# Fitting a helical minibinder to a RelE/ParE family toxin

The surface this binder covers, on a type II toxin-antitoxin system RelE/ParE family toxin, is a patch of hydrophobic strand residues with a charged border. On one side lies a helix carrying an aspartate and lysines, and elsewhere along the rim are loops with acidic side chains.

Target sequence: MVWKSKNVRIIFKDDAKISYKRLNAIVKDQKSKNTNKSFEISLLNSIEQKISILKTNPFYGDNISKKIIPEKYDVSNLWRMEITGYWRMLYAIEGTDIEIICFILDILDHDSYNKIFRYRKR

Starting binder, 64 residues: NIDDDSLSTAAGRSRRWRALLARIRYYRRRLRRAKARGDRAAAEEAEAEVRRIIMMIVELFADD

Backbone model:
Amino acid sequence: MVWKSKNVRIIFKDDAKISYKRLNAIVKDQKSKNTNKSFEISLLNSIEQKISILKTNPFYGDNISKKIIPEKYDVSNLWRMEITGYWRMLYAIEGTDIEIICFILDILDHDSYNKIFRYRKR
Amino acid sequence: NIDDDSLSTAAGRSRRWRALLARIRYYRRRLRRAKARGDRAAAEEAEAEVRRIIMMIVELFADD
């Protein structure tokens, strides 16, 4: 199997990186104030769990039909994973002869996800 | 004369991302053709180009 013989790397693209950094900052602040349970902590833990899954199986998520891939991502393949209930993590897979790279494109709550996918664009 | 030409802006990075992906598709076609004709040297060169372009994409979104 291709991914079993290749290293898998996770790279956060602009929007996803901003979301991820913001979430980490919120969680860091909460923990500094002795908050050990929150939605943000649960969300971050879920993201980390899904990243760990991708490192062992990049194809674990749902493949999104090429016909409905939003133009904003500029990709020819798009994958989706559910996080903490109604949140979604969107990623694209690229590979070389020696590695696979999962580009995390967006981390969206339910309403943001539905808004992006209700706007059909060719 | 658009600020989105800069790699420091999201728009500039998005155009670079699209251009680099198109280059990967180009070299993957060259790789397939080289393998079909048994040209190992050309295949290795095309694979090296794909690796180089992937690293450019990784660096495009890397933190400093």

Every structure and binding outcome here comes from computer prediction, with nothing measured in a lab.

The binder lays two helices against the toxin. From helix 1, W17 rests on target K13, V75, F103 and L105, while R13 and R28 form salt bridges with target D14 and E94, respectively. From helix 2, I54, I57 and V58 cover the strands, flanked by R51 and F61. Each variant is made from the working design, meaning the best so far, and compared with it. Residues belong to the binder unless marked as the target's.

## Helix 1 and the acidic rim

The first variant combines R13F with R25F and is predicted to impair binding. R13 lies against target D14 and pairs with its charge, whereas R25 only grazes target S76. With both phenylalanines in place, the binder has no reliable placement. Losing a polar partner for the aspartate is a plausible cause, though the two mutations cannot be judged separately.

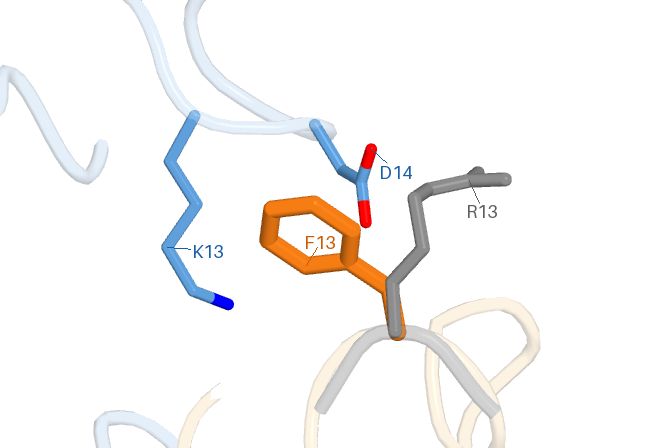
R13F near target K13 and D14, overlaid on the earlier design's pose, with the old side chain gray, the new one orange and target residues blue. The close-ups each come from a single predicted structure, whose polar contacts are dashed; the description keeps to bonds found in a majority of the models.

With I24V and A48R, the modelled interaction gets much stronger. Position 24 just brushes target E94 as either isoleucine or valine, and position 48 has no lasting contact before or after. Elsewhere, V58 gains packing against target I101, and D63 against target K17. The helices may settle a little differently, but the mutated residues' own contacts do not explain so large a gain. Both mutations enter the working design.

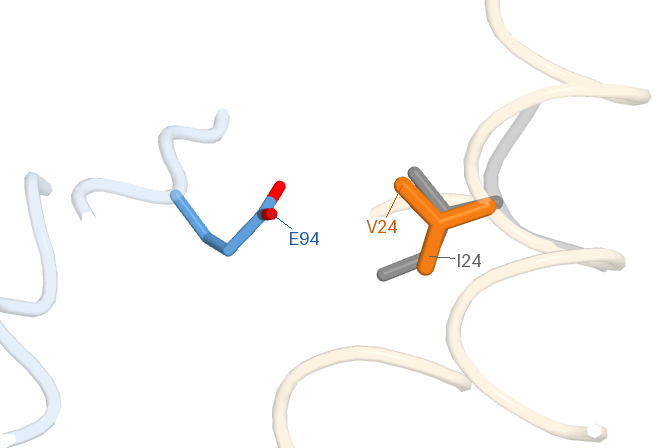
I24V beside target E94.

## Helix 2 and the edges of the patch

Pairing R51F with D63M is predicted to impair binding severely. R51 lies along target T96 and I98 and ends in a salt bridge to target D97. D63, in the binder's tail, pairs with target K17 and K21. The hydrophobic replacements can form none of these charge pairs, which may be why no convincing complex emerges.

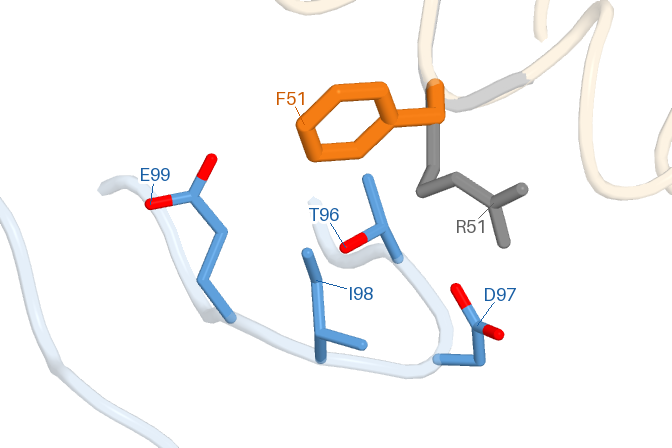
R51F overlaid on the earlier design's pose, with target T96, D97, I98 and E99.

Next come R25E and F61M, and the modelled interaction becomes far weaker. R25 has only its glancing contact with target S76, but F61 sits against target K13 and D14, and its backbone hydrogen-bonds to target K17. The variant's position is too uncertain to assign new contacts. Flexible methionine may fill the ring's space poorly, or a new negative charge may be unwelcome near the acidic rim.

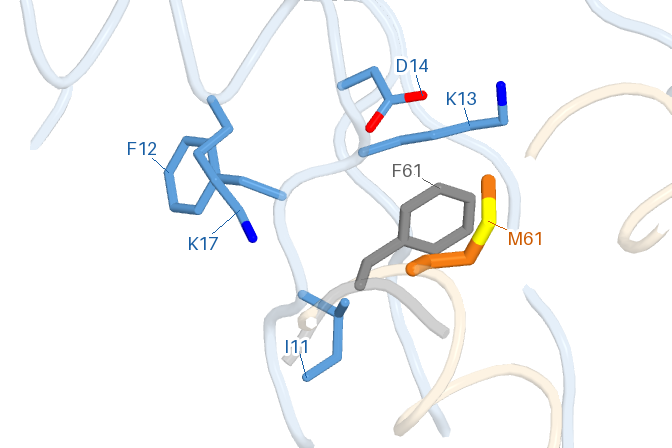
F61M superimposed on the earlier design's pose, among target I11, F12, K13, D14 and K17.

S14Y together with E47W weakens the predicted interaction sharply. S14 hardly reaches target K13, while E47 lies against target D97 despite their matching charges. Removing that repulsion might seem helpful, yet the binder no longer docks in a dependable way. One or both aromatic rings may be too bulky for their sites.

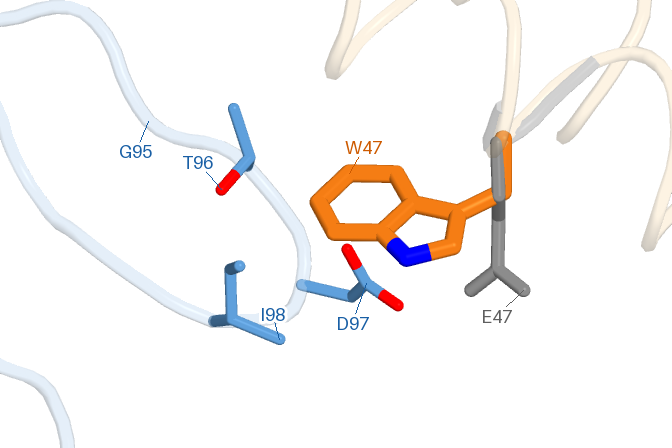
E47W placed on the earlier design's pose, beside target G95, T96, D97 and I98.

The variant carrying R51M and F61D is predicted to bind far more weakly. Methionine keeps a long side chain by target T96 and I98 but has no charge to offer target D97. Aspartate replaces the ring that lay against target D14 with a like charge. Either could account for the lack of a well-defined complex.

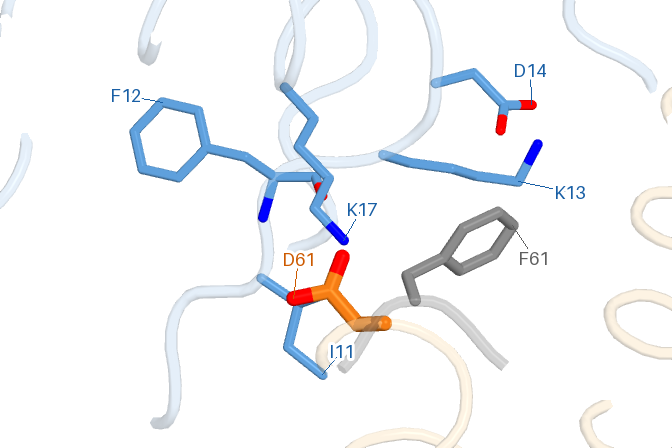
F61D with target I11, F12, K13, D14 and K17.

## Beside target K13, D14 and E94

Combining S14L and L21Q makes the modelled interaction much weaker. In the working design, the small serine skims target K13 and L21 rests against target E94, whereas the variant has no trustworthy bound arrangement. A glutamate has a hydrocarbon stem that leucine can cover, so polar glutamine may suit this spot less well. Extra bulk at position 14 is another candidate.

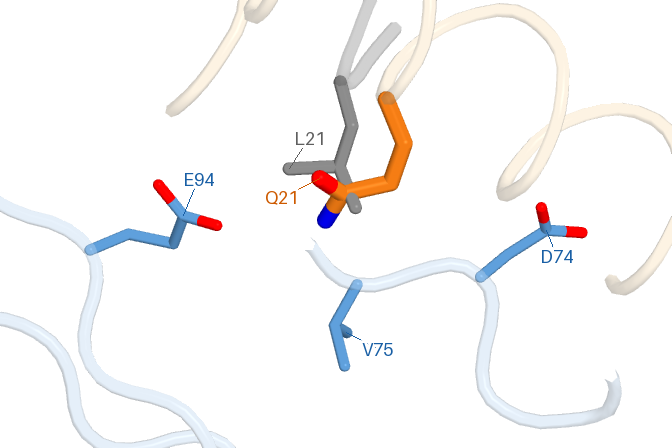
L21Q near target D74, V75 and E94.

A10F with R13F is also predicted to impair binding heavily. Both positions face target D14, A10 only lightly and R13 through its salt bridge. Two phenyl rings would give that carboxylate no good polar partner, a possible reason that the binder cannot be placed with confidence.

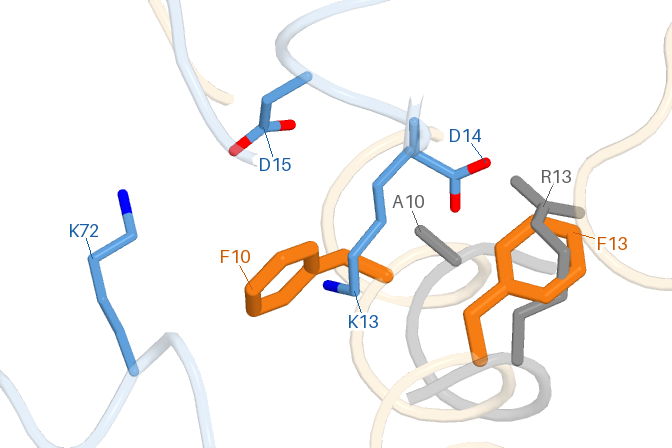
R13F and A10F with target K13, D14, D15 and K72.

When R51Q and F61Q are made together, the modelled interaction weakens greatly. Glutamine can form hydrogen bonds, but it supplies neither the charge that R51 presents to target D97 nor the broad nonpolar face that F61 lays against target K13 and D14. The docking is again unresolved, and either loss could be responsible.

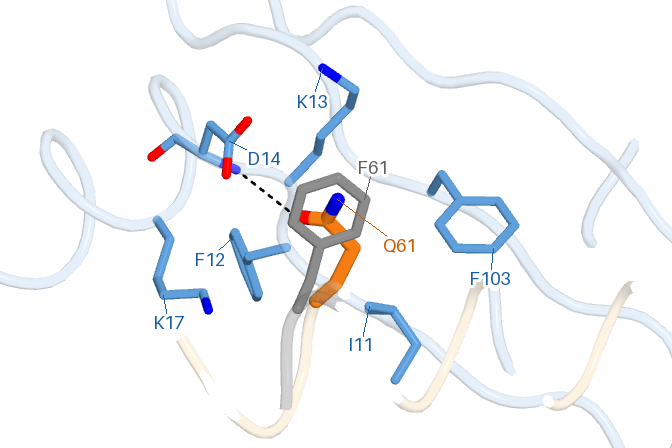
F61Q among target I11, F12, K13, D14, K17 and F103.

## The tail and the middle of helix 1

R28K plus D63W is predicted to improve binding. Lysine does what arginine did at position 28, pairing with target E94 and hydrogen-bonding to the backbone of target G95. The tail changes more, giving up its salt bridges to target K17 and K21. In exchange, W63 spreads over target D14, K17 and I18, hydrogen-bonds to that aspartate and makes a backbone hydrogen bond with that lysine. V58 loses its packing against target I101.

The broad indole covering the target's helix is the likelier source of the gain, although no variant isolates it. The working design takes both mutations.

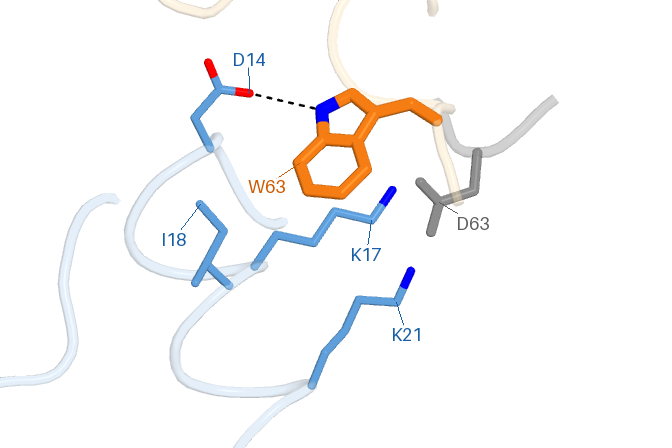
D63W against target D14, K17, I18 and K21.

With R18K and L21M, the modelled interaction gets stronger. K18 still rests on target D74 but lacks the salt bridge that arginine made, and M21 lies against target E94 as leucine did. Methionine's flexibility might allow a closer fit, but the contacts offer no clear explanation. Both mutations are carried forward.

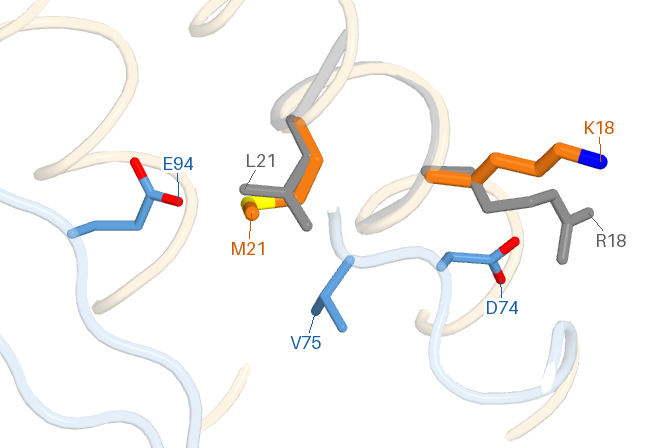
L21M and R18K with target D74, V75 and E94.

## The hydrophobic strands and their charged neighbours

K18R accompanied by F61V is predicted to impair binding. Arginine restores the salt bridge to target D74. Valine keeps the ring's packing against target I11 and K13, along with the backbone hydrogen bond to target K17, but trades contact with target D14 for target F103. Further off, R13 loses its hold on target D14 and W17 loses a hydrogen bond to the backbone of target Y73, while D64 gains a salt bridge to target K17. The short, branched valine may shift how the binder sits, at a cost the new charge pairs do not repay.

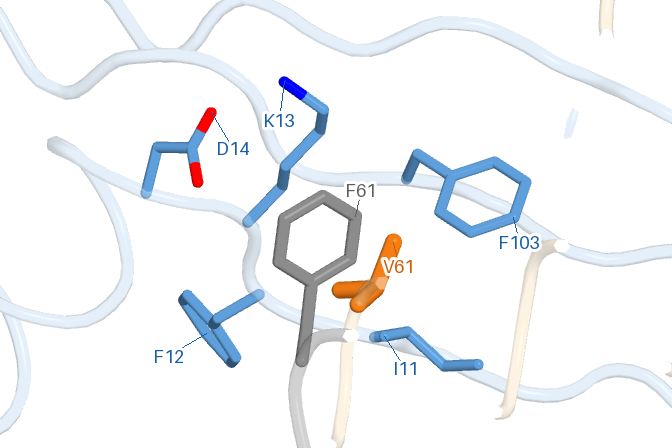
F61V with target I11, F12, K13, D14 and F103.

A10R and K in place of R13 (R13K) leave the modelled interaction far weaker. R10 reaches a new salt bridge with target D15, but the binder's K13 scarcely meets target D14, where arginine both packed and paired. W63 picks up contact with target K21 while losing its hydrogen bonds to target D14 and K17, and V58 comes away from target F103. A new charge pair at the edge appears to be a poor exchange for the network around target D14.

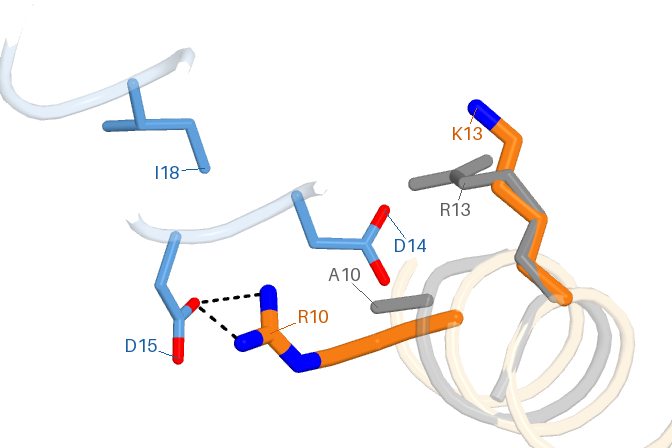
A10R and R13K beside target D14, D15 and I18.

For K18L with E47M, the prediction is a large loss of binding. L18 stays against target D74, and M47 packs against target T96 and D97 without glutamate's repulsion. Locally this looks harmless. However, W17 loses its hydrogen bond to the backbone of target Y73, and M21 parts from target E94, suggesting that the damage lies in how helix 1 is seated.

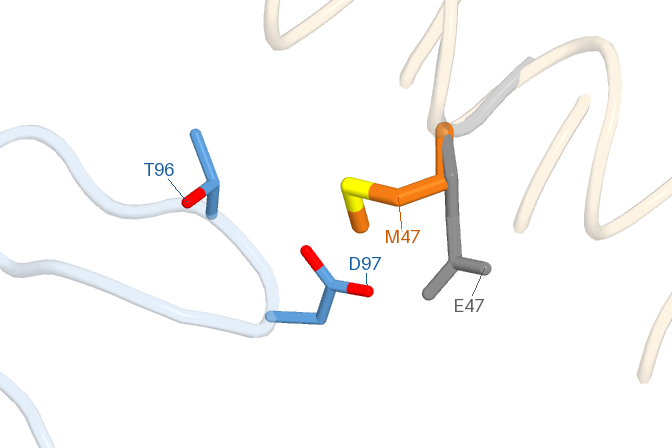
E47M beside target T96 and D97.

R13N and F61L together leave predicted binding about the same. Asparagine remains against target D14, with a hydrogen bond in place of the salt bridge. Leucine touches target I11, K13 and F103 and retains the backbone hydrogen bond to target K17. Meanwhile, A10 closes in on target D14, and V58 moves from target F103 to target R9. In this combination, neither the charge at 13 nor the ring at 61 seems essential. Leucine has the same partners that valine had, but here position 13 stays engaged, which may help explain the difference. The working design is unchanged.

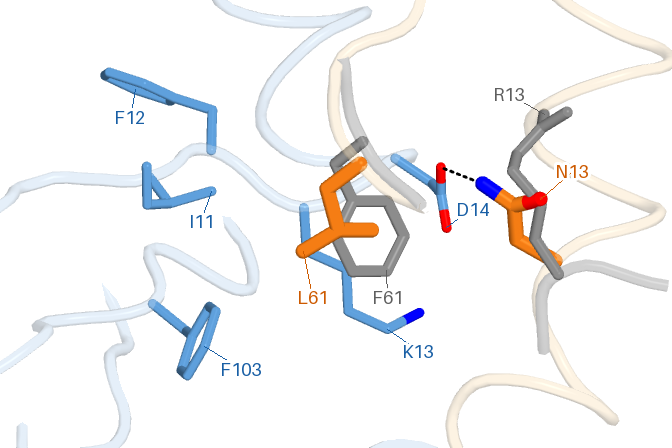
F61L and R13N with target I11, F12, K13, D14 and F103.

The modelled interaction holds roughly steady with I57A and A62L. Alanine still reaches target F103, and L62 only skims target I11 and K17, where A62 skimmed the lysine. M55 and V58 gain packing against target I101. On helix 1, W17 leaves target L105, M21 leaves target E94, and K28 loses its hydrogen bond to target G95. The gains and losses may cancel, and neither mutation is kept.

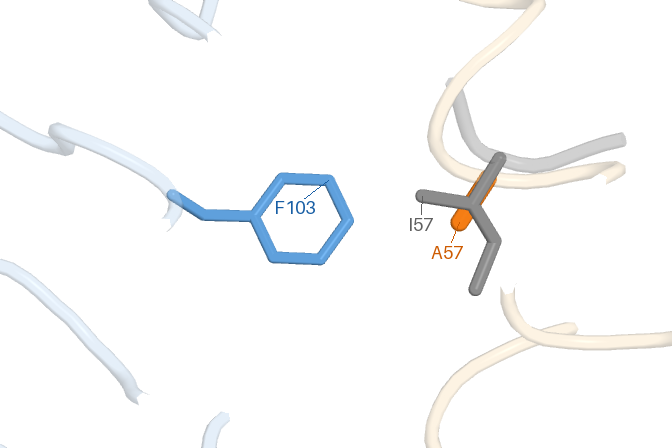
I57A next to target F103.

## The whole interface

The best design carries I24V, A48R, R28K, D63W, R18K and L21M. It is predicted to bind far more strongly than the starting binder, with a confidently modelled interface.

Final sequence: NIDDDSLSTAAGRSRRWKALMARVRYYKRRLRRAKARGDRAAAEEAEREVRRIIMMIVELFAWD

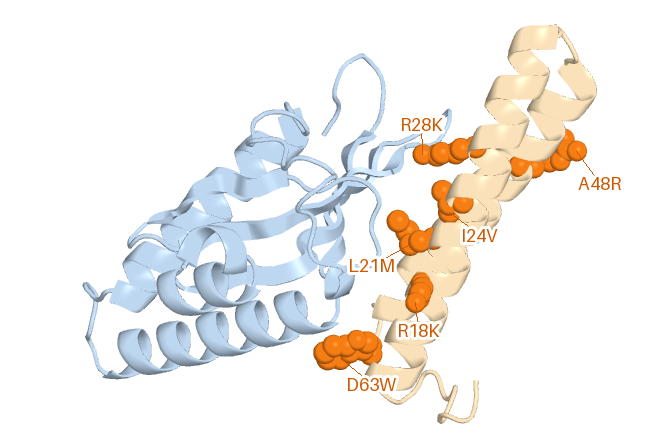
The final complex, with the target pale blue, the binder pale orange and side chains that differ from the start shown as orange spheres.

The predictions favor a hydrophobic centre, with W17 on target K13, V75, F103 and L105, and I54, I57 and V58 across target I11, I101 and F103. Of these binder positions, only 57 is varied, and it accepts alanine alongside A62L. Position 61 does best with phenylalanine or leucine. At the margins, the favored combinations put tryptophan at 63 over the target's helix, methionine at 21 against target E94 and lysine at 18 against target D74. They also include V24 and R48, whose large joint benefit has no clear structural explanation.

Around that centre, the models prefer polar partners for the target's acids: arginine at 51 for target D97, lysine or arginine at 28 for target E94, and arginine at 13, or asparagine alongside L61, for target D14. They disfavor variants that remove the charge at 51, put phenylalanine or lysine at 13, enlarge 10 or 14, make 47 hydrophobic, or place glutamine at 21. The same goes for methionine, valine, aspartate or glutamine at 61. Since all the mutations come in pairs, each of these warnings rests on a combination, and none establishes the effect of a single residue.